Side-chain changes in a minibinder against a Salinicola transporter

A tryptophan is the most distinctive residue of the site considered here, a helical stretch of a transporter from Salinicola. Around it lie small and aliphatic side chains, along with positively charged lysine and arginine. None of the binders described has been made or assayed, and all structures and effects on binding are predictions.

The target sequence, which may be one domain of the protein, is MKKTLIASSCLIGLLTLGGCATGSQPENYAERTPGAKVEDSSIQSKIFDALNAADARYGDAHVNVDSYNSNVLLTGQVPSDELKQRATEIARNVRSVRQVHNELMVSANTPVSQRMTDTWITGRIKANLVANEDLDANLIRVITENGTVYLMGLVTQQQASQATAAASGVGGVQRIVKVFEYLN

The starting 66-residue minibinder is EKLSIDLIVYEKDGKIKFKAYSKNKKLLKEFKKFIEEKEKKGDPEKVFVKLNLLMKKGVPIKIKFQ

The predicted pose of the binder on its target:
């Protein structure tokens, strides 16, 4: 079962090797802390719940909420510009959200056939990232929505370039949107 | 038999599903188990990740979207 190794090995290594004697130093490179991952999951759930509580039309729409280090990406389709604009305000009101990238389209929901294609594109991009020995694929969140690929992560400029190249090489990709936070 | 996988990708109840075929019985059994696990977890993209990694290693794979 080594194909899930990537996710599990990230969790195990952080708590024991972080040995900071002096306290408040940030994590040395790239990977989210376990606390940041828990916070991102909480943010995603809270935004999703807040959208559904605010208006039933969000539940009828196709809305994805992705959070990486509390930077939020909204993708999918909503039926009106009002709902698109409100989604940003709802997301910003959730505690700990640092930034909201609203990439929602005002249109009808995409059909399941398009979602199959988007999932296939995501799988190809992730396979390219995994095959790259110079890049830890766990650093990159890949979302494909209606042929547009969104790349999220906490990365160097070189890592962002490698991730973009991995996405660019995949057939069916119509547009790449970089939603990175850069390490310096 | 040689390692190969034929795969049908389809939709049921709004979810992505897979049917796998192979003349290699061992490969088929292992891959079906993997598919079932990922379908239960609602994580069909990982089936595609595995398929693309196998293709990079030279395993013949044919995919049909229904």
């Amino acid at each position: 079962m080594k194909k899930t190794l990537i996710a599990s090995s990230c969790l195990i290594g952080l708590l024991t090797l972080g040995g900071c004697a002096t306290g408040s130093q940030p994590e040395n490179y790239a990977e989210r802390t376990p606390g940041a991952k828990v916070e991102d999951s909480s943010i995603q759930s809270k935004i999703f719940d807040a959208l559904n509580a605010a208006d039933a039309r969000y539940g009828d729409a196709h809305v994805n909420v992705d959070s990486y280090n509390s930077n939020v990406l909204l993708t999918g389709q909503v039926p009106s510009d009002e709902l698109k604009q409100r989604a940003t305000e709802i997301a910003r009101n959730v505690r700990s959200v640092r930034q909201v990238h609203n990439e929602l389209m005002v249109s009808a929901n995409t059909p399941v056939s398009q979602r199959m294609t988007d999932t296939w594109i995501t799988g190809r991009i992730k396979a390219n990232l995994v095959a790259n020995e110079d890049l830890d694929a766990n650093l990159i969140r890949v979302i494909t929505e209606n042929g547009t690929v969104y790349l999220m992560g906490l990365v160097t400029q070189q890592q962002a370039s490698q991730a973009t190249a991995a996405a660019s090489g995949v057939g069916g990709v119509q547009r790449i949107v970089k939603v990175f936070e850069y390490l310096n | 038999e040689k390692l190969s996988i034929d795969l049908i990708v389809y939709e049921k109840d709004g979810k992505i599903k897979f049917k796998a075929y192979s003349k290699n019985k061992k490969l088929l059994k292992e891959f079906k188990k993997f598919i079932e696990e990922k379908e239960k977890k609602g994580d069909p993209e990982k089936v595609f990740v595995k398929l693309n990694l196998l293709m990079k290693k030279g395993v013949p794979i044919k995919i049909k979207f229904q």

The site runs from target Val112 to Ala131, with the tryptophan at position 120. The binder initially lays its second helix along this stretch through Glu45, Phe48, Val49, Asn52, Leu53 and Lys56, while its strands contribute Glu11, Ile16, Ile63 and Phe65. All changes are in the binder. Each variant is built on and compared with the reference, meaning the best design up to that point.

Phe34Ile/Ile63Val ranks lower than the starting design. Position 34, in the first helix, has no stable contact with the target as either residue. In the third strand, Val63 still rests against target Trp120, but with one carbon fewer than isoleucine. Thinner coverage of the indole ring or poorer packing within the binder could be responsible, and both changes are dropped.

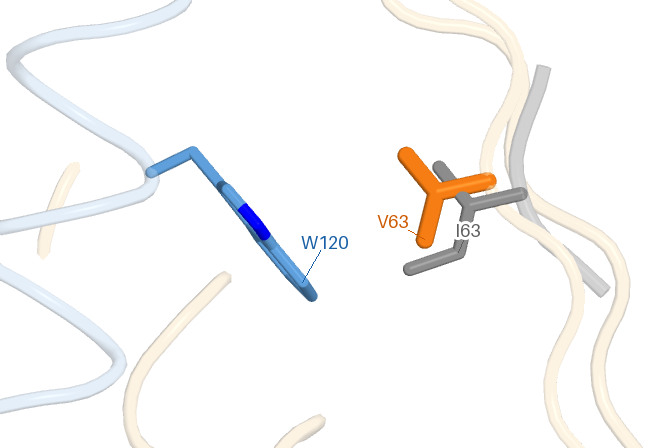
Ile63Val beside target Trp120, with the old side chain in gray, the new one in orange and target residues in blue. Dashes in these pictures mark polar contacts in a single prediction; a bond that most other predictions lack is treated as absent in the text.

With Lys2Pro/Lys46Glu, predicted binding is improved. Loop position 2 stays off the interface. In the second helix, Lys46 had no lasting partner, whereas Glu46 forms a salt bridge with target Lys126. Binder Pro44 also comes to rest on target Thr119, and binder Lys56 loses its packing against Asn128. Replacing a like charge with an opposite one near Lys126 is a plausible explanation, although the proline may contribute. This variant becomes the reference.

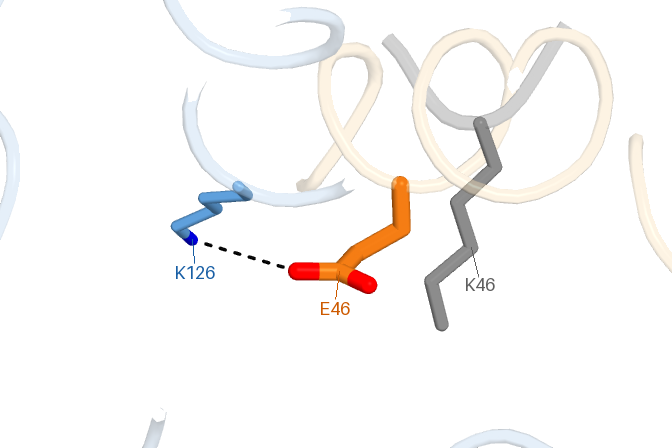
Lys46Glu and target Lys126.

Phe48Leu/Lys57Tyr gives a large predicted loss. In the reference, Phe48 lies against target Thr119 and Trp120, while Lys57, further along the same helix, has no regular contact. The variant cannot be placed reliably on the target, so its contacts are unknown. Leucine may be a poor substitute for a broad aromatic ring beside the tryptophan, but an effect of Tyr57 cannot be excluded. Neither change is kept.

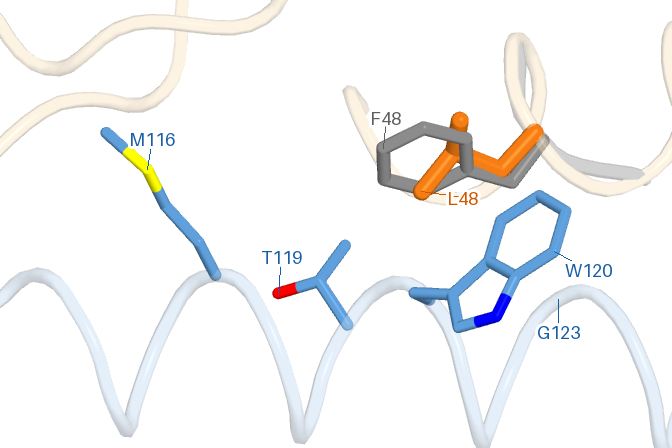
Phe48Leu overlaid on the earlier design's pose, with target Met116, Thr119, Trp120 and Gly123.

Asn52Leu ranks higher. Asparagine at this position in the second helix touches target Trp120 and Arg124; leucine keeps both and also reaches Ala127. The binder settles differently, with its Glu45 gaining packing against Lys126, its Leu53 and Lys56 leaving Ala127, and its Met55 leaving Trp120. Leucine probably fills the space between the indole, the arginine stem and the alanine better than the short amide does. Leu52 joins the reference.

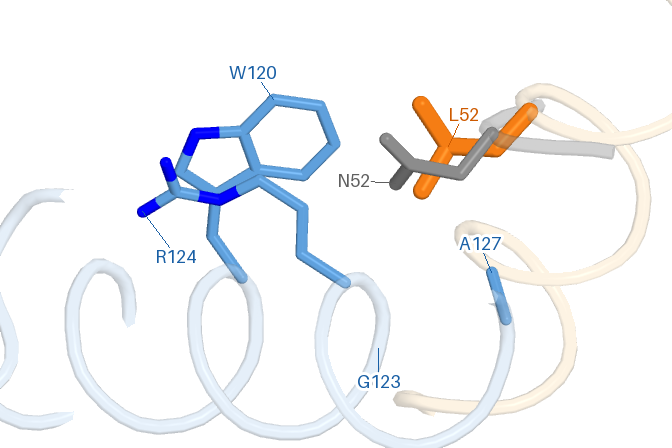
Asn52Leu among target Trp120, Gly123, Arg124 and Ala127.

For Lys15Glu/Glu45Asp, predicted binding is essentially unchanged. Position 15, in the second strand, does not engage the target with either charge. The shorter Asp45 no longer packs against target Lys126, but keeps the salt bridge to it and the contact with Thr122. The charge pairing thus appears to matter more than side-chain length. The reference stays as it is.

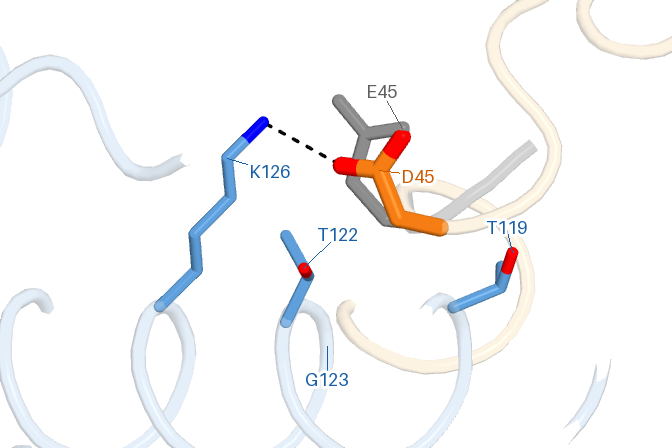
Glu45Asp with target Thr119, Thr122, Gly123 and Lys126.

Met55Gln brings a predicted gain. Neither methionine nor glutamine at this second-helix position holds a contact with the target, although the binder's placement shifts. A polar side chain may suit a position that no longer lies against Trp120, but the contacts do not explain the result. Gln55 is carried forward.

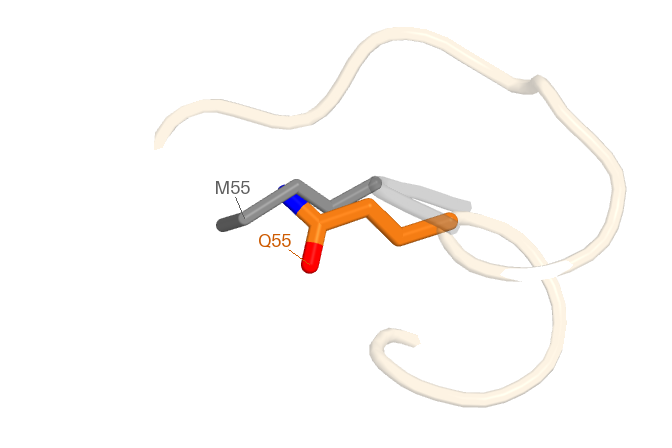
Met55Gln, with no target residue near enough to be drawn.

By the model, Phe48Asn/Ile63Tyr is far less likely to bind. Both original residues pack against target Trp120, and Phe48 also covers Thr119. The variant has no dependable binding geometry. A small polar amide at 48 and a bulky phenol at 63 probably disrupt the nonpolar surface that receives the tryptophan, though their separate effects are unknown. Both are discarded.

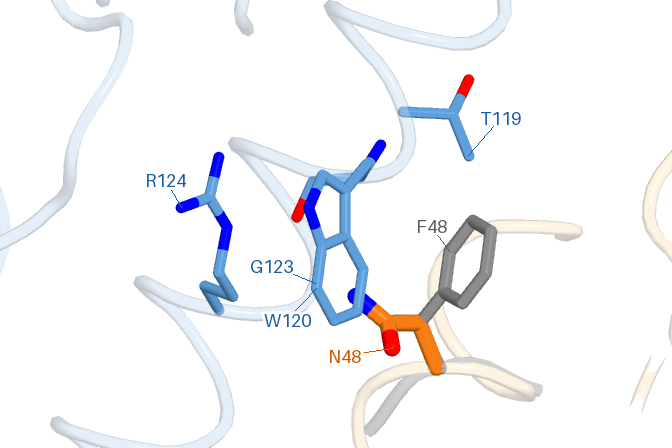
Phe48Asn superimposed on the earlier design's pose, with target Thr119, Trp120, Gly123 and Arg124.

The predicted effect of Lys41Asn/Gly42Thr is negative. These positions, at the end of the first helix and in the following loop, make no persistent target contact before or after, yet the binder moves. Glycine permits backbone angles that threonine disfavors, so strain in the turn is one possibility, and the asparagine may also be at fault. The reference is retained.

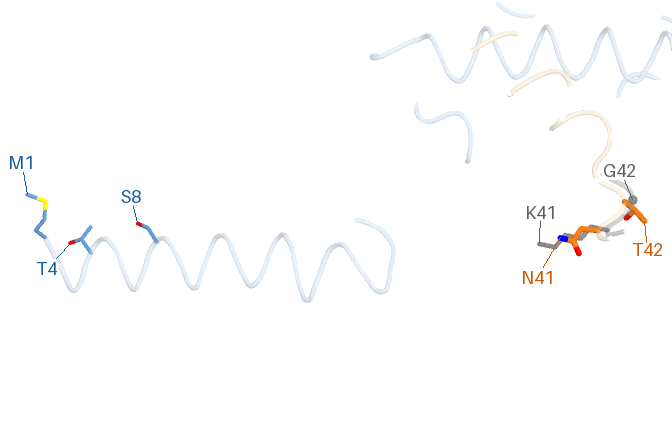
Lys41Asn/Gly42Thr with target Met1, Thr4 and Ser8.

Pro44Arg/Ile63Ser ranks much lower. Pro44, at the start of the second helix, sits against target Thr119, which arginine only grazes. Ser63 loses the contact that isoleucine made with Trp120, and the binder is repositioned. Removing nonpolar surface from beside the tryptophan is a likely cause, but a new positive charge near an already basic site could add to it. Neither change is adopted.

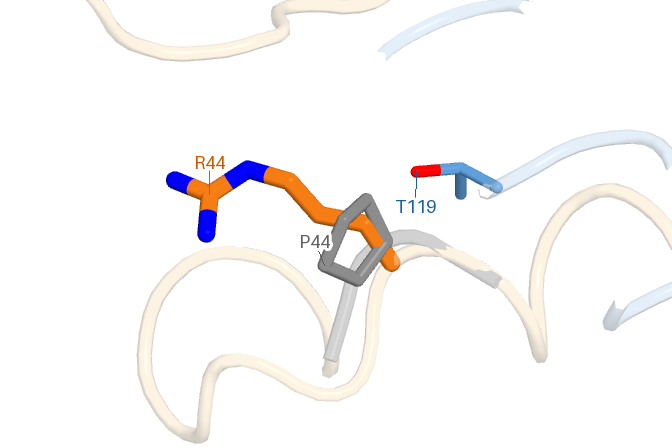
Pro44Arg and target Thr119.

Glu45Asp on its own has a neutral predicted effect. Despite a shift in placement, aspartate preserves both the packing on target Thr122 and the salt bridge with Lys126. Either acid seems able to serve here, perhaps because the flexible lysine can adjust its reach. The reference keeps Glu45.

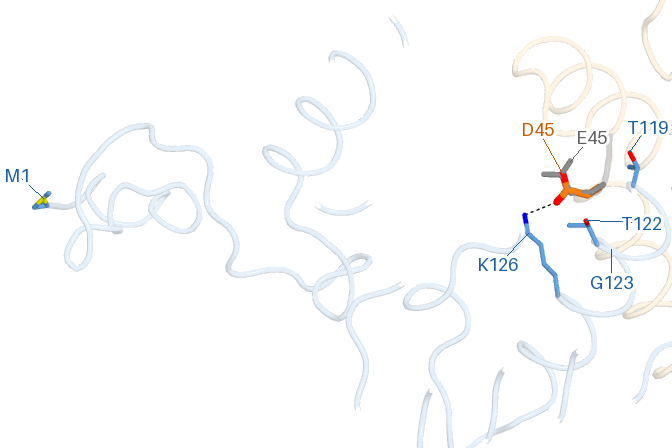
Glu45Asp with target Met1, Thr119, Thr122, Gly123 and Lys126.

With Glu11Tyr/Lys40Val, predicted binding is sharply reduced. In the first strand, Tyr11 touches target Val112 just as glutamate did, and position 40 in the first helix remains unengaged. The binder sits differently, but the contacts offer no clear cause. Losing a negative charge near target Arg115 and placing helix-disfavoring valine at 40 are both conceivable reasons. The pair is set aside.

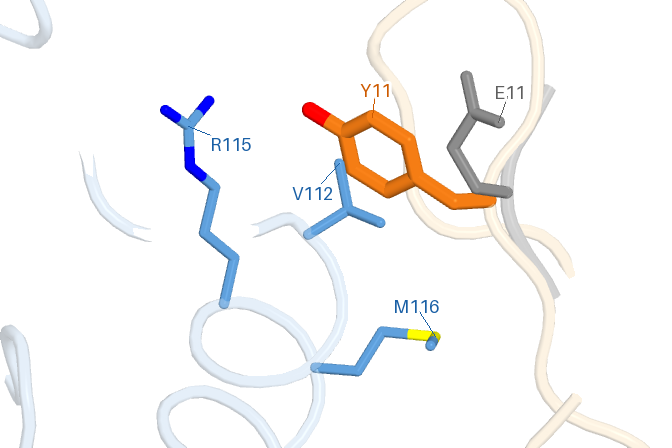
Glu11Tyr with target Val112, Arg115 and Met116, the old binder superimposed on the new pose.

Glu39Lys/Lys41Asn produces a predicted loss. Both positions are in the first helix, and neither holds onto the target in either form, so the contacts leave this unexplained. Lys41Asn also appeared in the lower-ranking Lys41Asn/Gly42Thr, which makes it a suspect, but it is not examined alone. The reference stands.

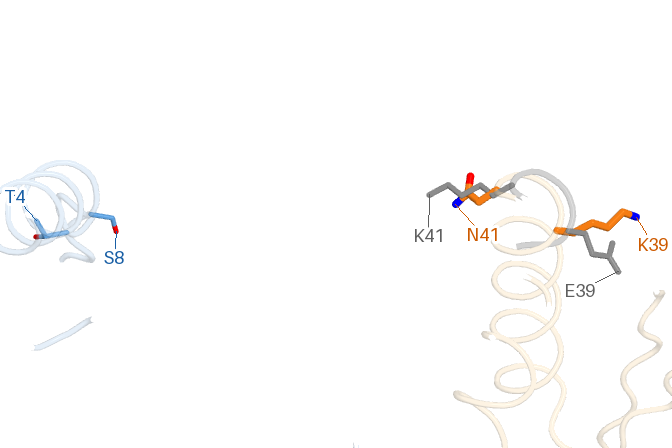
Glu39Lys/Lys41Asn with target Thr4 and Ser8.

Pro60Glu leaves predicted binding about the same. The position lies in the loop after the second helix, and neither residue engages the target. The loop apparently tolerates both a rigid ring and a flexible acid, and Pro60 stays.

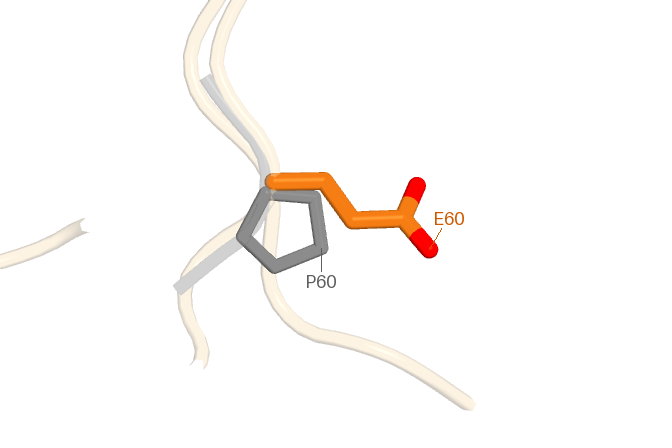
Pro60Glu, with no target residue within drawing range.

Leu52Glu ranks about level with the reference. Glutamate gives up the contact with target Trp120 but still packs on Arg124 and Ala127. Binder Val49 now also touches Ala127, and binder Lys56 makes a hydrogen bond to Asn128, which may compensate. Position 52 therefore need not be hydrophobic. Leucine and glutamate both reach Ala127, which asparagine did not, so reach may be what counts. Leu52 is kept.

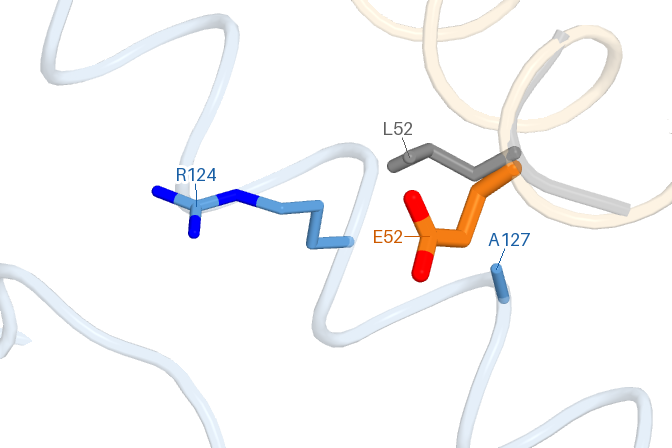
Leu52Glu with target Arg124 and Ala127, the old binder overlaid on the new pose.

Lys17Arg/Pro44Leu causes no appreciable predicted change. Position 17, in the second strand, stays positive and out of contact. Leu44 only brushes target Thr119, and binder Ile16 trades Thr119 for Arg115. Close packing by Pro44 thus seems dispensable, which points toward the serine or the arginine's charge as the problem in Pro44Arg/Ile63Ser. Neither change is carried forward.

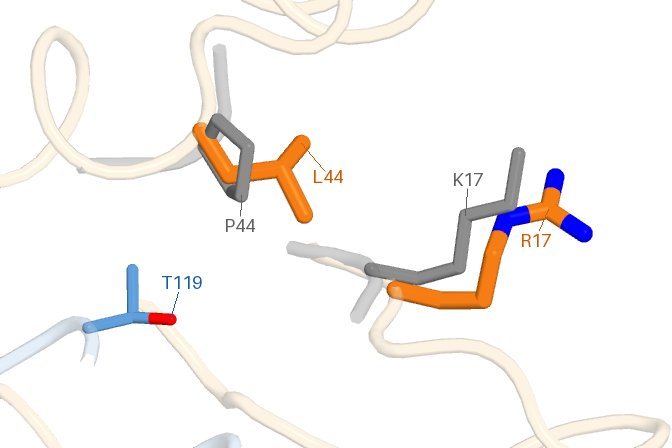
Lys17Arg/Pro44Leu with target Thr119.

For Lys32Glu, the predicted effect is negligible. This first-helix position has no sustained target contact with either charge, suggesting that added acidity does little without a partner. Lys32 remains.

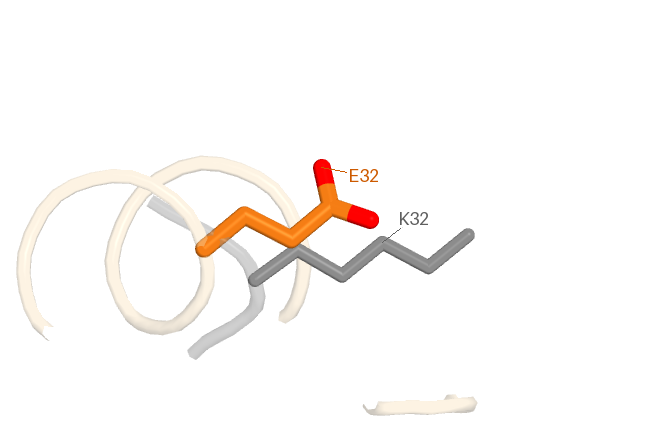
Lys32Glu, with no target residue close enough to show.

The best design overall is Lys2Pro/Lys46Glu/Asn52Leu/Met55Gln, which ranks far higher than the starting binder and has a confidently predicted interface.

Its sequence is EPLSIDLIVYEKDGKIKFKAYSKNKKLLKEFKKFIEEKEKKGDPEEVFVKLLLLQKKGVPIKIKFQ

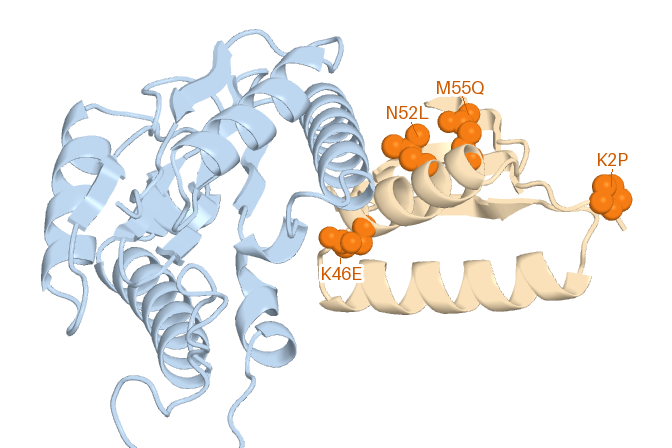
The final complex, with the target in pale blue, the binder in pale orange and the side chains that differ from the start as orange spheres.

For this target, the predictions favor a nonpolar surface around Trp120, supplied by binder Phe48, Ile63 and Phe65 with Leu52 alongside. An aromatic ring at 48 and isoleucine at 63 are the safest choices, since every variant replacing either ranks lower, though always with a second change present. Target Lys126 is best met by acids, with glutamate or aspartate at binder position 45 and glutamate at 46. Position 52 favors a side chain that spans target Arg124 and Ala127, whether leucine or glutamate, and position 55 favors glutamine over methionine.

The rest of the modelled interface is packing. Binder Val9 and Ile16 meet target Met116, Glu11 meets Val112, and Ile16 and Pro44 meet Thr119. Along the second helix, Val49 covers target Gly123 and Lys126, Leu53 covers Val130, and Lys56 covers Ala131. The predictions argue against shrinking the side chains at 48 and 63 or making them polar, and against a positive charge facing Lys126. They also suggest caution at Glu11 and at binder positions 39 to 42, where paired changes reduce predicted binding without any evident loss of contact at the altered residues.